Side-chain replacements in a nanobody against a Vibrionaceae helix-turn-helix protein

The target is a helix-turn-helix protein from Vibrionaceae, possibly a single domain of it: MDYGKRLKAIRLEEGLSQSEFSQLTDIPTGTIQNYEQGKRTLNEENLSKITSNSRIFKYTLWLVTGKTAYESGQICPAYSTQEKCGLDVPQDAKRA

The starting nanobody, numbered sequentially along its chain: EVQLVESGGGLVQAGGSLRLSCVASGITISNKFMAWYRQPPGNERDWVATILPYGPLAADSVKGRFTVSRDNAKNTLYLQMNSLEPEDTATYYCWDVLHDIWGQGTLVTVSS

Modelled complex:
């Protein structure tokens, strides 16, 4: 599931363990694990907890749409991080 | 039944303005992640703007011209489009992001 892989990429880009991400977002670690494995569907309540965090907010648009908006401060994880999580990346980015 | 119904599209001259509406029924849109997409003739749907519980975001190409908002009392999402250009010609859709529910779309045609 794209949301689970995207969530993992955000966590890894920030250098956080699942336990640290759990503490940051106030979501149980087991729930984070299930999201990242695609075993549980993300709901609005937990999406809001994740995306309203000041450290994570900058990835919100990418998490939910796959888009970025750099003029609005909305970015994505590094493409190398996305690749580690099994996400497709632009071909030009692989040459960097 | 859950429905999203867009309206407010039409023919407008370049430089003009339109406000699109998306009325939701069967769900409450407060605190939902909602978005506007558009599909230009002969092209794929493309992202326009997203509204979060804590505020709106717009694509760089429309930032400063388009503003998304919501009225929770009317259960309605809005897209205010200013300084319209022929390249904005498209069918505009609203979208409930997490539940993958789309409206039927409303056509906007911008003439020069």
């Amino acid at each position: 599931m794209d949301y689970g892989k995207r969530l993992k990429a955000i966590r890894l880009e920030e250098g956080l363990s699942q336990s640290e991400f759990s503490q940051l977002t106030d979501i149980p670690t087991g729930t984070i694990q299930n999201y990242e494995q695609g075993k549980r569907t993300l709901n609005e309540e937990n999406l809001s907890k994740i995306t309203s965090n000041s450290r994570i907010f900058k990835y919100t648009l990418w998490l939910v749409t796959g888009k970025t908006a750099y003029e609005s401060g909305q970015i994505c994880p590094a493409y190398s991080t996305q690749e580690k999580c099994g996400l497709d990346v632009p071909q030009d980015a692989k040459r960097a | 039944e859950v429905q999203l119904v867009e309206s407010g599209g039409g023919l407008v001259q370049a430089g003009g303005s339109l406000r699109l509406s998306c009325v939701a029924s069967g769900i409450t849109i407060s605190n939902k992640f909602m978005a506007w997409y558009r599909q230009p003739p002969g092209n794929e749907r493309d992202w326009v703007a997203t509204i979060l519980p804590y505020g709106p975001l717009a694509a760089d190409s429309v930032k400063g011209r388009f503003t998304v908002s919501r009225d929770n009392a009317k259960n309605t999402l809005y897209l205010q489009m200013n300084s319209l250009e022929p390249e904005d010609t498209a069918t505009y859709y609203c979208w409930d992001v997490l539940h993958d529910i789309w409206g039927q779309g409303t056509l906007v045609t911008v003439s020069s």

All structures and binding effects described here are computed predictions, not measurements.

1. Where Ala58Tyr is made, the binder's predicted affinity climbs. This CDR2 residue only grazes the target's loop residues Ala69 and Ser72, both as alanine and as tyrosine, so its own contacts do not explain the gain. The differences lie elsewhere: the backbone of binder Phe33 gains a hydrogen bond to target Glu44, and binder Leu98 now packs against target Leu42. The benefit may come from a small shift in how the nanobody sits. Tyr58 is carried forward.

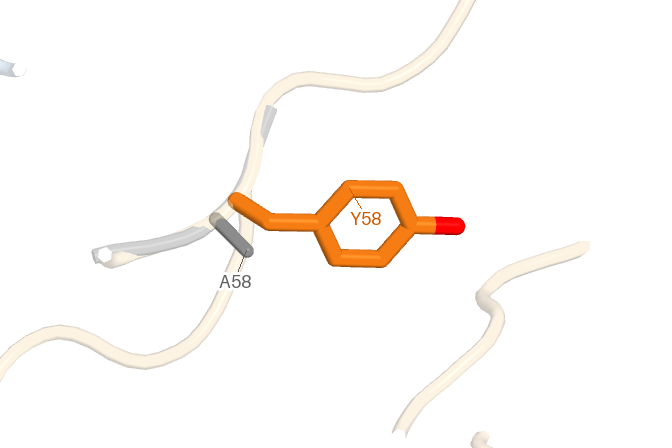
Close-up of Ala58Tyr, with the old side chain in gray and the new one in orange; target residues, blue in these close-ups, are too distant to be drawn here. Dashes in these pictures mark polar contacts in a single prediction; the text goes by what most predictions agree on, which may be fewer bonds.

2. The Phe33Ile variant is compared with the running best, and its predicted binding is much worse. In CDR1, Phe33 lies against Leu47 and Ser48 on a target helix while its backbone bonds to Glu44. With isoleucine, the complex cannot be modelled with confidence. Isoleucine is hydrophobic too, but it is shorter and branched near the backbone, so it probably cannot reproduce the ring's broad contact. Phe33 stays.

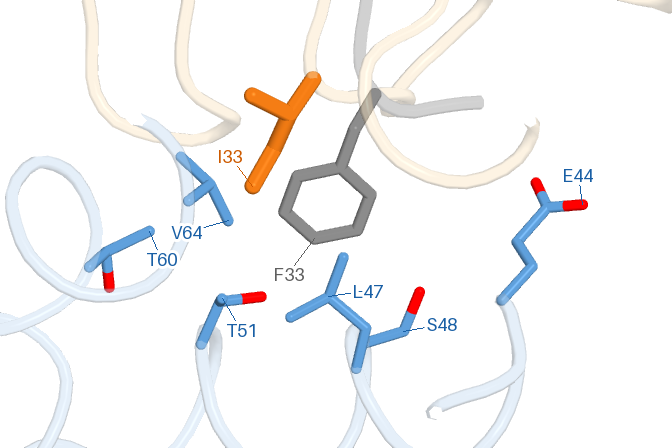
Phe33Ile, shown with target Glu44, Leu47, Ser48, Thr51, Thr60 and Val64.

3. Against the target, Leu98Met is predicted to perform worse than the running best. Leu98, in CDR3, nestles among the target's Tyr3, Leu42, Asn43, Glu44 and Leu47. Methionine keeps these neighbors except Leu42, and the bond from the binder's Phe33 backbone to Glu44 also disappears. A flexible, unbranched chain seems to fill this space less well than leucine's forked tip. The replacement is dropped.

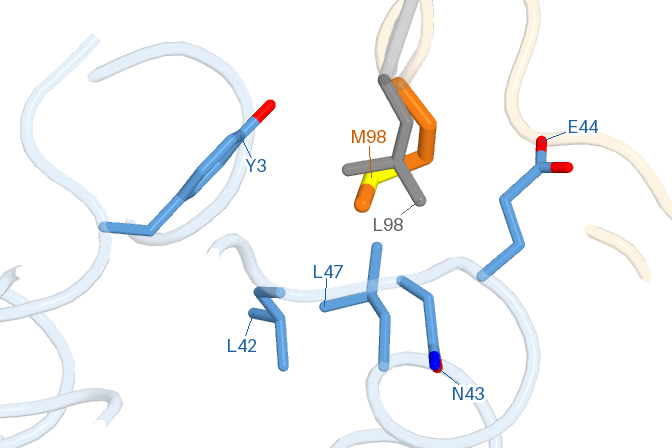
Leu98Met, shown with target Tyr3, Leu42, Asn43, Glu44 and Leu47.

4. Adding His99Gly to the binder should make binding tighter. The CDR3 histidine only brushes target Glu44, and glycine makes no lasting contact at all, so no new interaction accounts for the result. Removing the side chain might relieve crowding, or glycine's backbone freedom might help the neighboring Leu98 settle. The running best now carries Ala58Tyr/His99Gly.

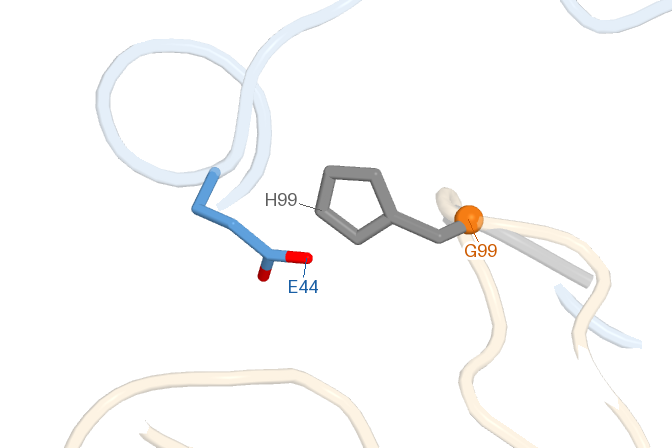
His99Gly, shown with target Glu44.

5. For Leu98Ile, the prediction is impaired binding. Isoleucine still meets the target's Asn43, Glu44 and Leu47 but loses Tyr3 and Leu42, and new packing of binder Phe33 against Glu44 does not make up for them. The two side chains are isomers, which points to shape: moving the branch toward the backbone apparently leaves part of the site unfilled. Leu98 is kept.

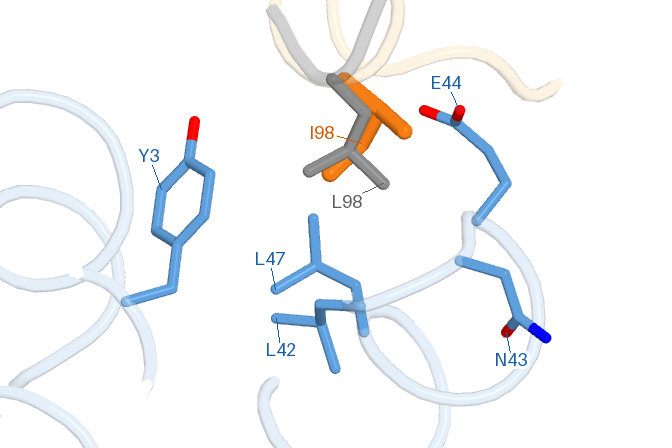
Leu98Ile, shown with target Tyr3, Leu42, Asn43, Glu44 and Leu47.

6. With Leu98Phe, the modelled affinity falls sharply. Leucine's fit between target Tyr3 and the stretch from Leu42 to Leu47 gives way to a complex with no reliable arrangement, so there are no new contacts to read. A rigid ring may be too bulky or too flat for this space. The running best is unchanged.

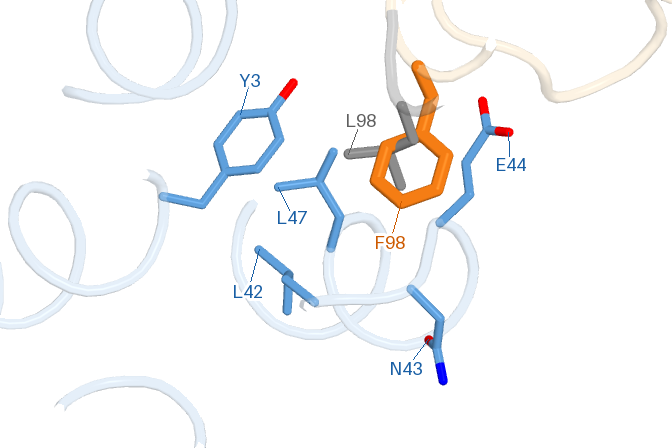
Leu98Phe, shown with target Tyr3, Leu42, Asn43, Glu44 and Leu47.

7. Set beside the running best, the Phe33Pro variant is predicted to bind far more weakly. No dependable model of the complex emerges. Proline removes the ring that rests on target Leu47 and Ser48, restricts the CDR1 backbone, and has no amide hydrogen to donate toward Glu44. Any of these could contribute, though isoleucine shows that a large loss here does not require proline's unusual backbone. Phe33 remains.

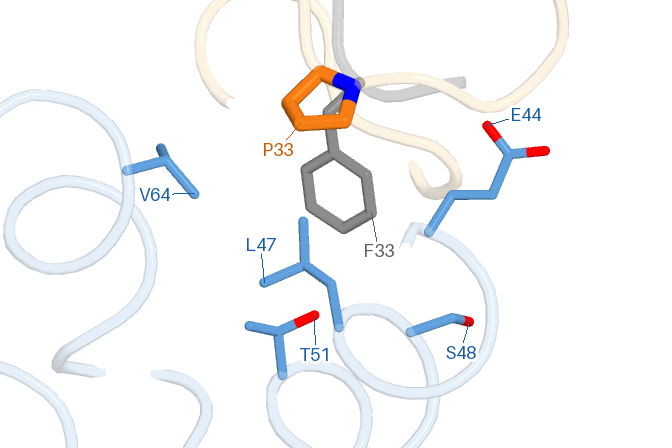
Phe33Pro, shown with target Glu44, Leu47, Ser48, Thr51 and Val64.

8. Lys32Asn is expected to perform much worse against the target than the running best. The CDR1 lysine packs against target Glu44 and forms a salt bridge with it, whereas the asparagine variant cannot be placed with confidence. Asparagine is neutral and shorter, so it gives up both charge and reach. That may be especially costly because the binder's own Asp96 lies near Glu44, and the lysine probably offsets their repulsion. Lys32 is retained.

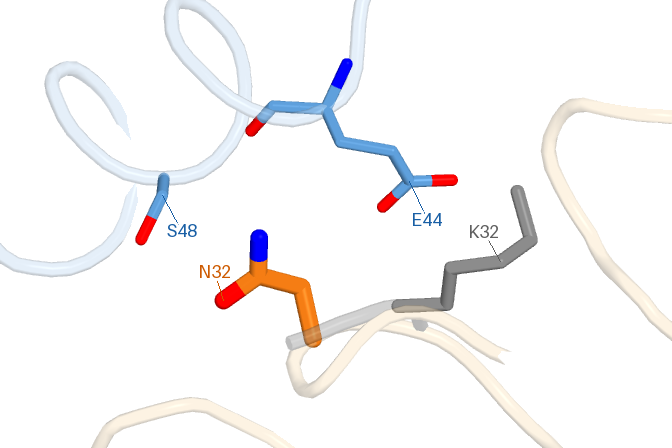
Lys32Asn laid onto the earlier design's pose, with target Glu44 and Ser48.

9. Introducing Phe33Arg should make binding far weaker. A positive charge near target Glu44 might look attractive, but the binder's Lys32 already pairs with that carboxylate, and the ring at position 33 rests on Leu47 and Ser48. The arginine variant yields no trustworthy complex. A long, charged side chain is presumably a poor match for this partly nonpolar surface, and it is not adopted.

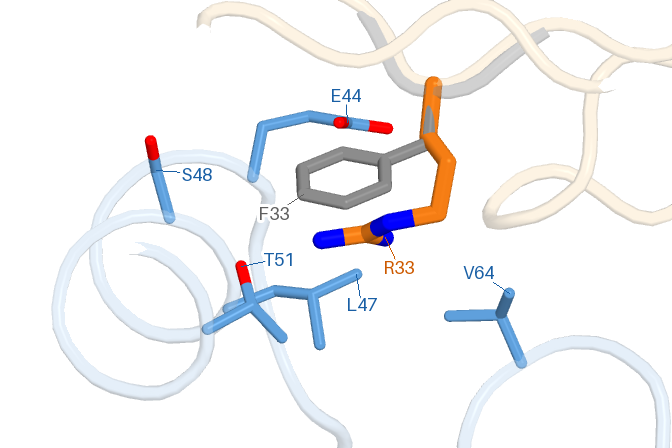
Phe33Arg laid onto the earlier design's pose, with target Glu44, Leu47, Ser48, Thr51 and Val64.

10. The calculation for Pro56Ala gives improved binding. Neither proline nor alanine holds a contact with the target from this CDR2 position. Two residues away, however, binder Tyr54 gains hydrogen bonds to the backbone of target Thr51 and Ser52. A reasonable inference is that releasing the proline's constraint lets the loop present Tyr54 more favorably. The running best becomes Pro56Ala/Ala58Tyr/His99Gly.

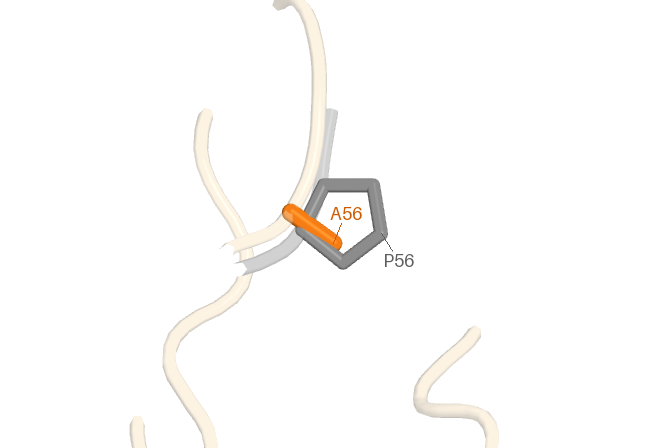
Pro56Ala, with no target residue near enough to be drawn.

11. Where Pro53Asp is made, the predicted affinity slips. This CDR2 proline makes only glancing contact with target Ser48, and aspartate forms a hydrogen bond to it, so the contacts alone do not explain the loss. The bond may not repay the cost of stripping water from a carboxylate, or Pro53 may help hold the neighboring Tyr54 in position. The proline stays.

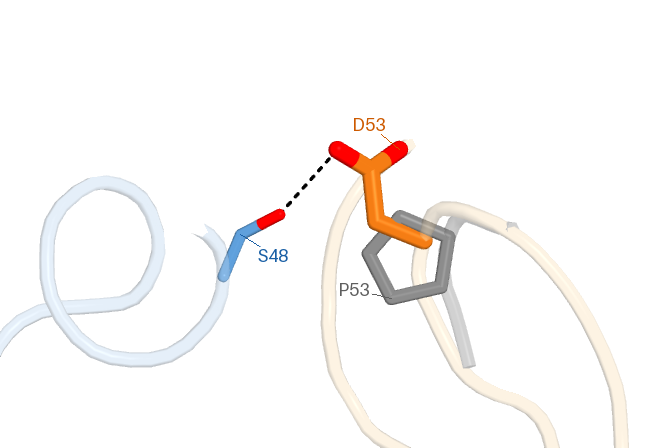
Pro53Asp, shown with target Ser48.

12. Compared with the running best, the Phe33Tyr variant has much poorer computed binding. Tyrosine keeps the backbone bond to target Glu44 and the packing on Leu47, adds packing on Glu44, and hydrogen-bonds to Ser48 and Thr51, where phenylalanine simply lay against Ser48. These contacts look favorable and offer no clear reason for so large a drop. Perhaps the site is too snug to take a hydroxyl without strain, or burying it costs more than its bonds return. Phe33 is kept.

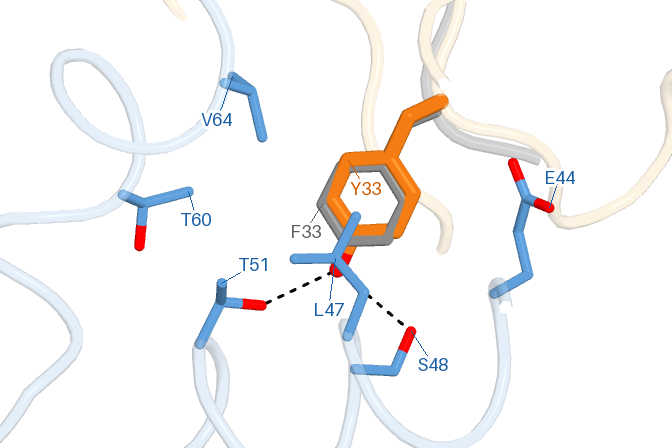
Phe33Tyr, shown with target Glu44, Leu47, Ser48, Thr51, Thr60 and Val64.

13. Phe33Arg, now on the background that includes Ala56, is again predicted to perform far worse than the running best. As in step 9, the ring's packing on target Leu47 and Ser48 is exchanged for an uncertain placement of the whole nanobody. The change in CDR2 does not rescue arginine. Together, the replacements at position 33 suggest a need for both an aromatic shape and a nonpolar tip, and phenylalanine remains.

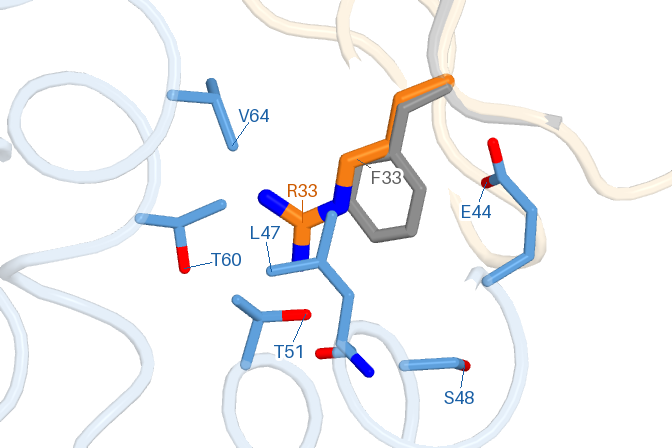
Phe33Arg laid onto the earlier design's pose, with target Glu44, Leu47, Ser48, Thr51, Thr60 and Val64.

14. Adding Leu98Phe to the present running best should weaken binding greatly. Unlike in step 6, the contacts can be read, and phenylalanine touches the same target residues as leucine: Tyr3, Leu42, Asn43, Glu44 and Leu47. Elsewhere, binder Phe33 gains packing on Glu44 and Val64, and binder Asp96 is no longer close to Glu44, but binder Tyr54 loses its bonds to the backbone of Thr51 and Ser52. The larger ring may fit only by shifting the nanobody, at the expense of CDR2. Leu98 stays.

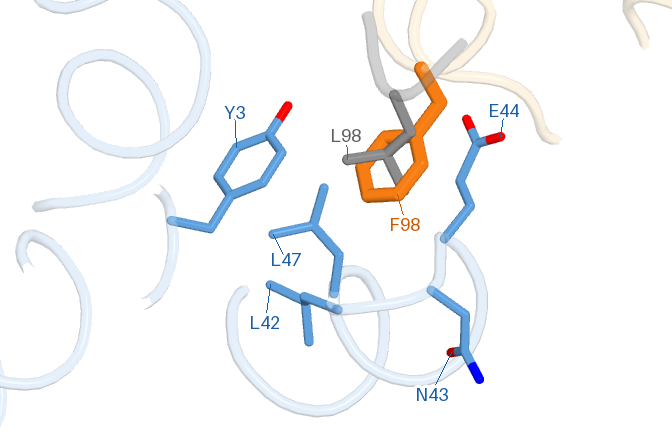
Leu98Phe, shown with target Tyr3, Leu42, Asn43, Glu44 and Leu47.

15. The prediction for Leu98Thr is severely impaired binding. Threonine packs against target Glu44 and hydrogen-bonds to it, but no longer packs against Tyr3, Leu42, Asn43 or Leu47. A small polar side chain apparently cannot substitute for that nonpolar filling. Since methionine, isoleucine and phenylalanine also fall short, the site seems to select for leucine's size and shape as well as its hydrophobicity. The replacement is discarded.

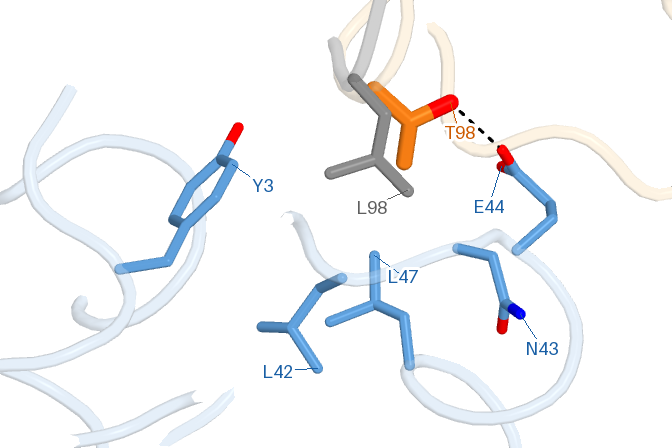
Leu98Thr, shown with target Tyr3, Leu42, Asn43, Glu44 and Leu47.

16. With Trp95Tyr, the binder's predicted affinity is essentially preserved. The CDR3 tryptophan only skims the target's Met1, Tyr3 and Val64, and tyrosine has no persistent contact. The binder's framework Trp47 also loses its packing on target Lys67, with little apparent cost. These contacts seem peripheral, and because the replacement brings no clear gain, Trp95 is retained.

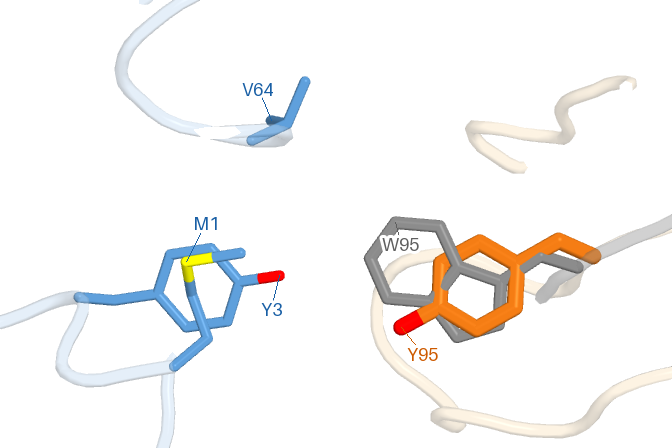
Trp95Tyr, shown with target Met1, Tyr3 and Val64.

The best design overall is Pro56Ala/Ala58Tyr/His99Gly, which has a confidently modelled interface and is predicted to bind far better than the starting nanobody.

Its sequence is: EVQLVESGGGLVQAGGSLRLSCVASGITISNKFMAWYRQPPGNERDWVATILPYGALYADSVKGRFTVSRDNAKNTLYLQMNSLEPEDTATYYCWDVLGDIWGQGTLVTVSS

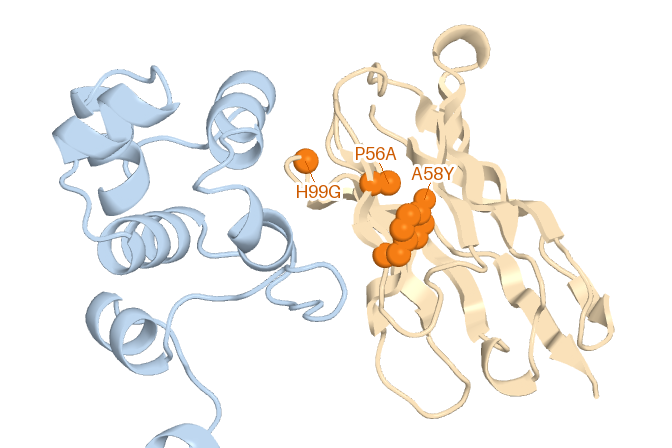
The whole final complex, with the target in pale blue, the binder in pale orange and the side chains that differ from the start as orange spheres.

For this target, the predictions favor a binder that fits closely around its Glu44 and Leu47. Three binder positions stand out: a long, positive side chain at 32 to pair with Glu44, an unsubstituted phenyl ring at 33 to lie on Leu47 and Ser48, and leucine at 98 to reach both Tyr3 and Leu42. In the final model, binder Tyr54 also bonds to target Thr51 and Ser52 and packs against Phe57, while binder Trp47, Leu52, Leu57 and Val97 together cover target Phe57, Leu61 and Val64. None of these supporting residues is replaced here, so their importance is inferred from contacts alone.

The predicted gains come from positions that make little or no direct contact: alanine at 56, tyrosine at 58 and glycine at 99, which may help the neighboring loops settle. The predictions argue against shortening and neutralizing Lys32, against even conservative replacements of Phe33 or Leu98, and against trading a fitted nonpolar side chain for a hydrogen bond, which lowers the computed affinity in the cases tried at 33, 53 and 98.